# Fitting an antibody to filamentous hemagglutinin

A phenylalanine juts from a helix of filamentous hemagglutinin, a Pasteurellaceae protein, offering an antibody a flat, greasy ring to lean on. Around it lie charged side chains and a stretch of loop.

The target sequence: MSTGAENIALYPKLKEQLAIENLHNVVTKNPVLEHAAFGKGNLTINGIFSRQEVDRLAQEWVGNGAIRNSDGGLTSADGTRRYRPAKNKSNSPYAITGVQANFERITQTYDKNKGKYIEKSESNLHFNVKE

The starting antibody Fv: VH: EVQLQESGPSLVKPSQTLSLTCSVTGDGIRYVYWSWIRKFPGNKLEYMGYIDDSGSTYYHPSLKSRISITRDTSKNQYYLQLNSVTTEDTATYYCASSLPIVWGAGTTVTVSS VL: DIVLTQSPATLSVTPGDSVSLSCRASQSVDNKLHWYQQKSHESPRLLIKYATYRESGIPSRFSGSGSGTDFTLSINSVETEDFGMYFCQQSSSNPYTFGGGTKLEIK

The two are predicted to dock like this:
């Protein structure tokens, strides 16, 4: 019925809609992740979190089929959600425990000058972690 | 999900203190900012202030001398006190969570002699 | 304070019309602009968060656009249940502020 061009246009909108529904589901269960899901830029959430709390949030953030990164973090199956594990941030005035973990929403953009896709961090939510 | 319910008096005399309670149920309570917002007659909304998970508060500058927002985490309740009220404080008061705001049911408070 | 100016103050329309409501900020709020609907005797309901993200359960006829200082709420094919007040709200800087509202009413 539809032409190939119409199907291609419809497919990106459906994919985006499903990704947004996933973000809604994550935030419904985990309101603390609101900024990671829908905000822009850096934010440090108030409070000090145990490693267990952050580990559970990380699994919820990246979802099923996540890929383990070389730094011990996780990236969602579709590549749009990334967790970076708690690392020493002693030089940051916002890292009140000296150890922070990160929850990111990222996009992939083709860079014509480099001939490849590059990442753009849309949001980066920081958690102060205590063992 | 989070559910919010306001309670307190519907009538307060001028110069008295308005005290309201917000009772909160549901998941995610620890990690949400808790706010008070009021709607004046004529549909004007004012964001009064909030308390966060650490107990830190922010208050609208016009209210800073008269407002106090506190909490009791063991009861999952947070409280509004507004001192020295006048008839201009007559409004519907809402407690709310997070940003963007999720609203409670609202309670109408009339300040009258 | 960041002033949010909503226009028009009142929109009179017939069910089935498509409409756009404007919210203009006195300075940039990035994407931290949210839209609420309030019907008589009800609490406000979040429609659109972060300028463009429709809240779960909100009909697809509602959409949001804009960033920085100029924002639009669009309603495709207004339905009878859509009549009421619409408010924008910024969460970019304290104090957080609301617009004065747009009343959507039946023509």
């Amino acid at each position: 019925m539809s032409t190939g061009a119409e199907n291609i246009a419809l497919y990106p909108k459906l994919k985006e809609q499903l990704a947004i529904e996933n973000l809604h589901n994550v935030v419904t269960k985990n309101p603390v992740l609101e900024h990671a899901a829908f905000g822009k830029g850096n934010l440090t959430i108030n409070g000090i979190f145990s490693r267990q709390e952050v580990d559970r949030l990380a699994q919820e953030w990246v979802g099923n089929g996540a890929i383990r990164n070389s730094d011990g973090g996780l990236t969602s199956a579709d590549g749009t959600r990334r967790y970076r594990p708690a690392k020493n941030k002693s030089n940051s005035p916002y890292a009140i425990t000296g150890v922070q973990a990160n929850f990111e929403r990222i996009t992939q953009t083709y860079d014509k000058n480099k001939g490849k896709y590059i990442e753009k961090s849309e949001s980066n939510l920081h958690f102060n972690v205590k063992e | 999900e989070v559910q919010l319910q306001e309670s307190g008096p519907s009538l307060v005399k001028p110069s008295q203190t308005l005290s309201l309670t917000c009772s909160v149920t549901g998941d995610g309570i620890r990690y949400v900012y808790w706010s008070w917002i009021r709607k004046f007659p004529g549909n004007k909304l004012e964001y009064m202030g909030y308390i966060d998970d650490s107990g830190s508060t922010y208050y609208h500058p016009s209210l800073k001398s008269r407002i106090s927002i506190t909490r009791d985490t063991s009861k999952n309740q947070y409280y509004l006190q507004l001192n020295s009220v006048t008839t201009e404080d007559t409004a519907t008061y809402y407690c709310a969570s997070s940003l963007p705001i999720v609203w409670g049911a609202g309670t109408t408070v009339t300040v009258s002699s | 304070d960041i002033v949010l100016t909503q226009s028009p103050a009142t929109l009179s329309v017939t069910p089935g019309d498509s409409v756009s409501l404007s919210c203009r900020a006195s300075q940039s709020v990035d994407n931290k602009l949210h839209w609420y609907q309030q019907k008589s005797h009800e609490s406000p309901r979040l429609l659109i968060k972060y300028a463009t993200y429709r809240e779960s359960g909100i009909p697809s006829r509602f959409s949001g656009s804009g960033s920085g200082t100029d924002f639009t709420l669009s309603i495709n094919s207004v339905e009878t249940e859509d009549f009421g007040m619409y408010f924008c709200q910024q969460s970019s800087s304290n104090p957080y502020t609301f617009g004065g509202g747009t009343k959507l009413e039946i023509k």

All structures and binding effects here are computed estimates that only experiments could confirm. Numbering runs sequentially along each chain; antibody residues and mutations carry VH or VL, and other residues are the target's.

## The helix face and the edge of CDR-H2

The first design is VH D27G + VL Y50R. VH Asp27 has no lasting contact, while VL Tyr50, in CDR-L2, rests against Glu34, Phe38 and Gly39. The pair underperforms the start in silico and has no reliable pose. Arginine may be a poor substitute for a flat ring here, though the glycine could also be responsible.

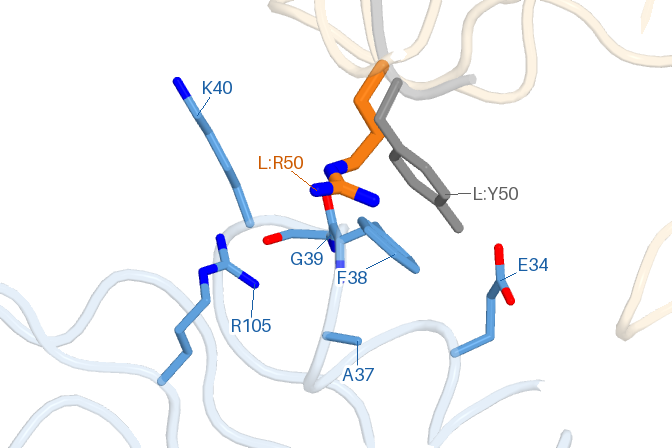
VL Y50R overlaid on the earlier pose near Glu34, Phe38 and Gly39, with the old side chain gray, the new one orange and target residues blue. Only one of the repeated predictions is pictured each time, with dashes for its possible hydrogen bonds; the discussion ignores those that don't recur across predictions.

VH D53H replaces a CDR-H2 aspartate that has no steady partner. In silico, it outperforms the start by a wide margin and becomes the running best. The histidine packs against Phe49 in the target's loop. It probably helps by supplying a ring, and perhaps by removing negative charge near Glu53.

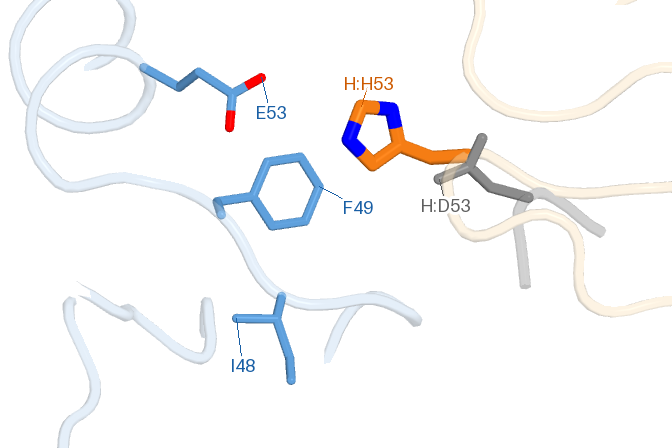
VH D53H beside Ile48, Phe49 and Glu53.

## CDR-L1 and Lys40

VL D30Y changes another aspartate without a regular contact. This design heavily underperforms the running best in silico. No dependable pose emerges, and the contacts don't explain why, although the aspartate's charge might complement nearby Lys40.

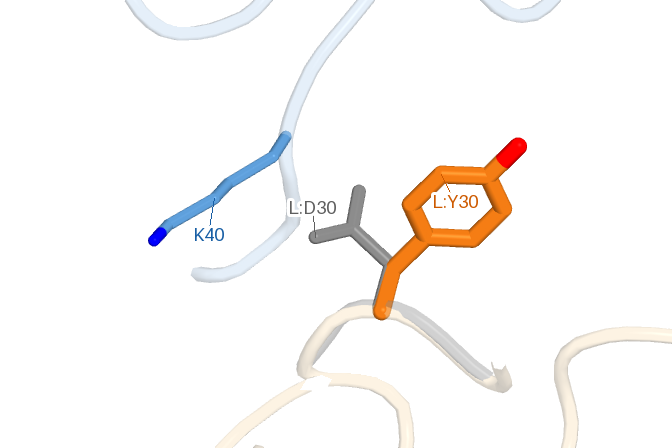
VL D30Y near Lys40, overlaid on the earlier pose.

Next door, VL N31D alters an asparagine that hydrogen-bonds to the Phe38 backbone and lies against Lys40. The result is a steep drop in predicted performance, with the antibody's placement uncertain. Asparagine's amide can donate a hydrogen bond to a backbone carbonyl, and aspartate presumably cannot replace it.

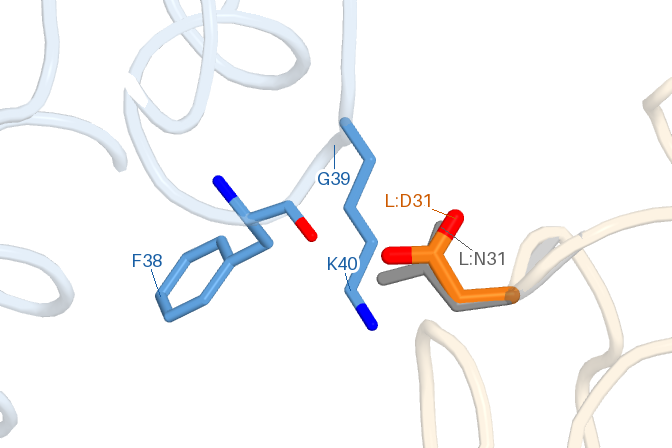
VL N31D superimposed on the earlier pose beside Phe38, Gly39 and Lys40.

## Around Glu34 and Phe38

VH V32W + VH L99F enlarges two side chains: VH Val32 has no stable contact, and VH Leu99, in CDR-H3, grazes Glu34. Together they underperform badly in silico. The complex is left unresolved; crowding is plausible, but the pair cannot tell us where.

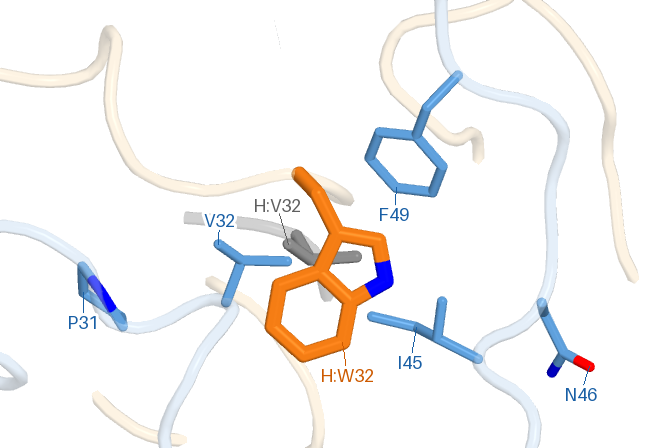
VH V32W with Pro31, Val32, Ile45 and Phe49 of the target.

Then comes VH R30K + VL K49E. In the running best, VH Arg30 sits near the like-charged Arg56. VL Lys49, a framework residue, forms a salt bridge with Glu34, hydrogen-bonds to His24 and leans on Phe38. The design falls far behind in silico, without a trustworthy pose. Placing a glutamate beside Glu34 likely turns attraction into repulsion, though the VH mutation may contribute.

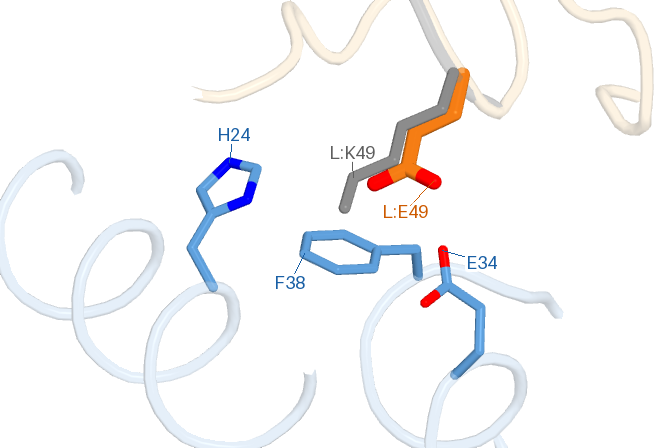
VL K49E on the earlier pose, among His24, Glu34 and Phe38.

VL N31Q lengthens the amide that meets the Phe38 backbone and Lys40 by one carbon. It too underperforms sharply in silico and fails to dock convincingly. Taken with the aspartate result, this suggests the position needs both asparagine's amide and its short reach.

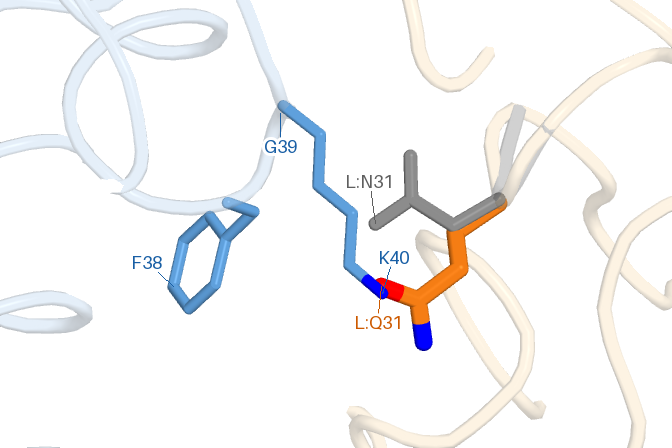
VL N31Q overlaid on the earlier pose next to Phe38 and Lys40.

## Aromatic contacts across both chains

In VH V32T + VH Y33I + VL Y53H, the valine has no regular partner, VH Tyr33 packs against Ile45, and VL Tyr53 covers Ile20 and Phe38. Computed performance is far below the running best. The pose is unclear, perhaps because shrinking two tyrosines sacrifices hydrophobic contact on both sides.

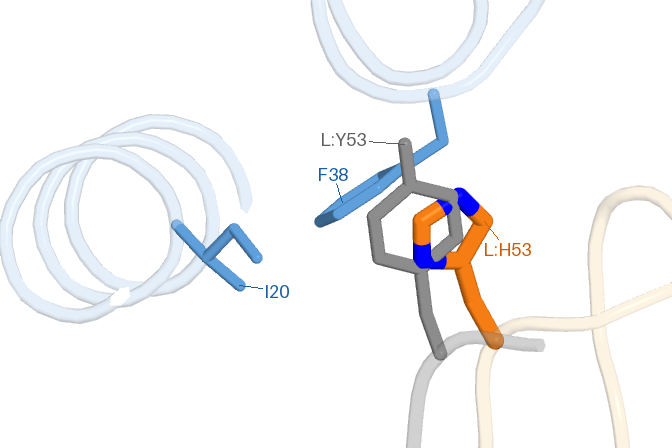
VL Y53H beside Ile20 and Phe38.

VH R30L + VH H53Y + VL Y50F changes the arginine near Arg56, the histidine on Phe49 and the tyrosine over Glu34, Phe38 and Gly39. The trio strongly underperforms in silico and finds no credible pose. Both ring positions stay aromatic, so finer details of shape or polarity may matter, or the lost arginine may be the cause.

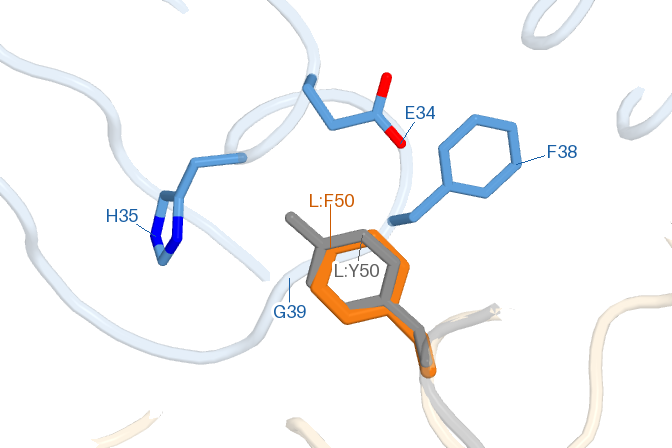
VL Y50F placed on the earlier pose near Glu34, His35, Phe38 and Gly39.

VH Y31G + VL N31Q + VL Y50F removes a VH tyrosine that currently lacks steady contact and alters two VL residues touching Phe38. Again the design trails by a long way in silico, with no settled placement. VL N31Q did as much alone, so we learn little about its companions.

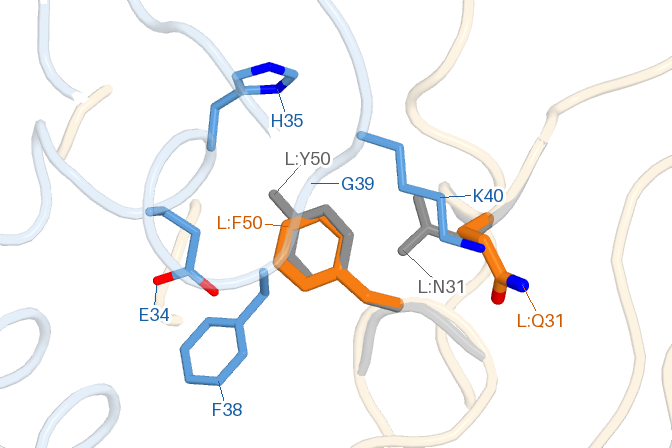
VL Y50F and VL N31Q overlaid on the earlier pose around Phe38, Gly39 and Lys40.

## The Asn46 loop

VH D52E + VH S54T + VL K32R makes three conservative swaps. VH Asp52 hydrogen-bonds to Asn46, while VH Ser54 only brushes Gly47 and VL Lys32 just reaches His35. The combination outperforms the running best in silico and takes its place.

VH Glu52 keeps the hydrogen bond and, like VH Thr54, now packs against Asn46. VL Arg32 hydrogen-bonds to His35. At Glu34, VH Leu99 takes over packing from VH Pro100, and the VL Lys49 salt bridge disappears. Slightly larger side chains seem to close gaps, though no single mutation can be credited.

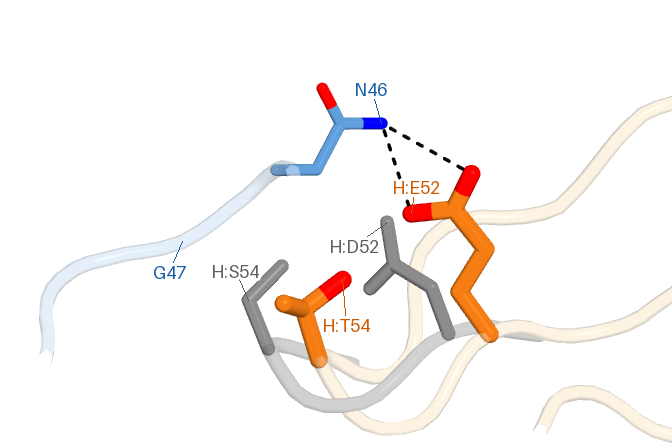
VH D52E and VH S54T beside Asn46 and Gly47.

VH E52D + VH H53D + VH T54S restores the original CDR-H2. It replaces three residues that touch Asn46, including the histidine, which now hydrogen-bonds to its backbone. The reversion underperforms severely in silico and loses a well-defined pose. VL Arg32 is apparently not enough without these loop contacts.

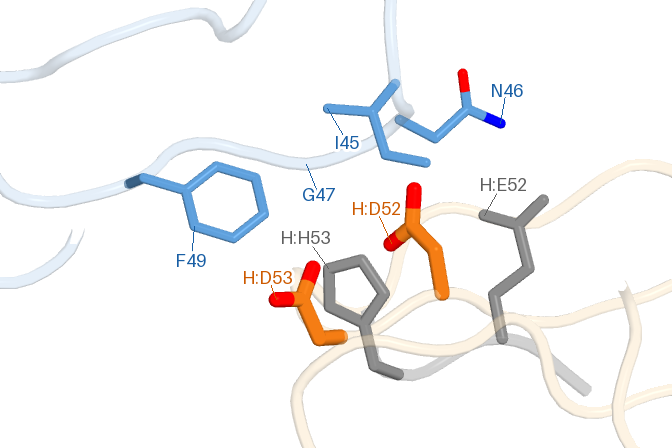
VH H53D and VH E52D near Ile45, Asn46, Gly47 and Phe49.

VH E52N + VH H53V + VL Y53W swaps two hydrogen-bond partners of Asn46 and the tyrosine on Ile20 and Phe38. In silico, this is a large step backward, and the binding mode is undetermined. Valine's side chain cannot hydrogen-bond, asparagine is shorter than glutamate, and tryptophan may be too bulky; any could matter.

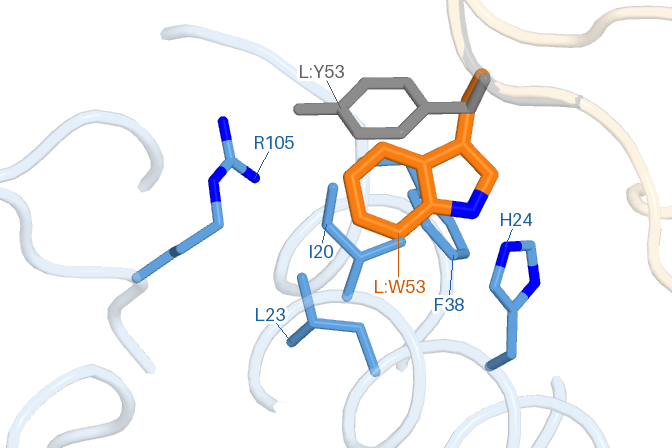
VL Y53W superimposed on the earlier pose near Ile20, His24 and Phe38.

## CDR-H3 and Glu34

VH L99F + VH I101R replaces the leucine packed against Glu34 and an isoleucine that skims it. This design outperforms the running best in silico and is carried forward. VH Phe99 still packs on Glu34, VH Arg101 lightly touches Pro31 and Glu34, and VL Lys49 regains its hydrogen bond to His24.

The arginine may complement Glu34's charge, although no salt bridge appears. Since VH L99F is tolerated here, VH V32W becomes the likelier culprit in their earlier pairing, though the backgrounds differ.

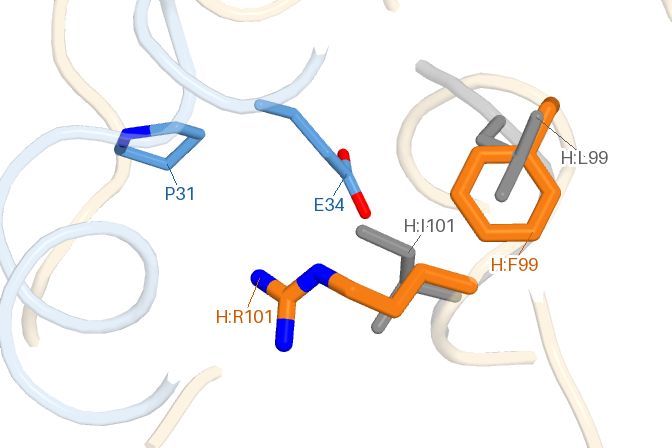
VH L99F and VH I101R next to Pro31 and Glu34.

## What this target wants

The best design overall carries VH D52E + D53H + S54T + L99F + I101R and VL K32R. It far outperforms the start in silico, with a confidently modelled interface.

Its sequence: VH: EVQLQESGPSLVKPSQTLSLTCSVTGDGIRYVYWSWIRKFPGNKLEYMGYIEHTGSTYYHPSLKSRISITRDTSKNQYYLQLNSVTTEDTATYYCASSFPRVWGAGTTVTVSS VL: DIVLTQSPATLSVTPGDSVSLSCRASQSVDNRLHWYQQKSHESPRLLIKYATYRESGIPSRFSGSGSGTDFTLSINSVETEDFGMYFCQQSSSNPYTFGGGTKLEIK

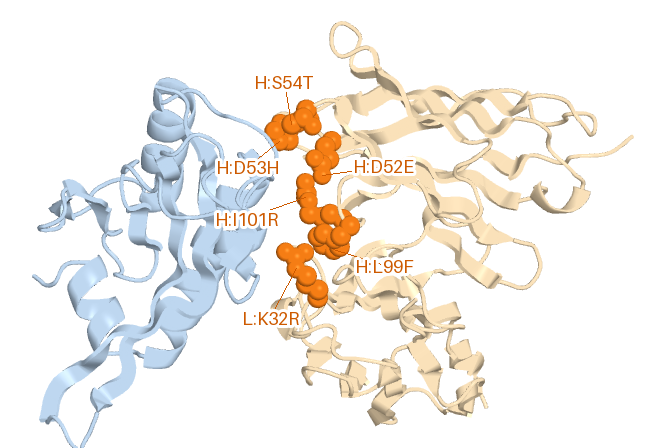
The final complex, with the target pale blue, the antibody pale orange and side chains that differ from the start as orange spheres.

On the helical side, the predictions favor keeping VL Tyr50 and VL Tyr53 around Phe38, with VL Asn31 bonding to its backbone. VL Lys49 and VL Arg32 supply hydrogen bonds to His24 and His35, and VH Phe99 covers Glu34 with a positive charge nearby.

Along the loop, they favor VH His53 against Phe49, the clearest single gain, flanked by VH Glu52 and VH Thr54 near Asn46. In the final model, VH Arg30 and VH Tyr31 also engage Glu53.

They disfavor aspartate at VH 53, aspartate or glutamine at VL 31, and tyrosine at VL 30. Evidence from combined mutations argues more tentatively against an acid at VL 49, tryptophan at VH 32, and replacing the tyrosines around Phe38.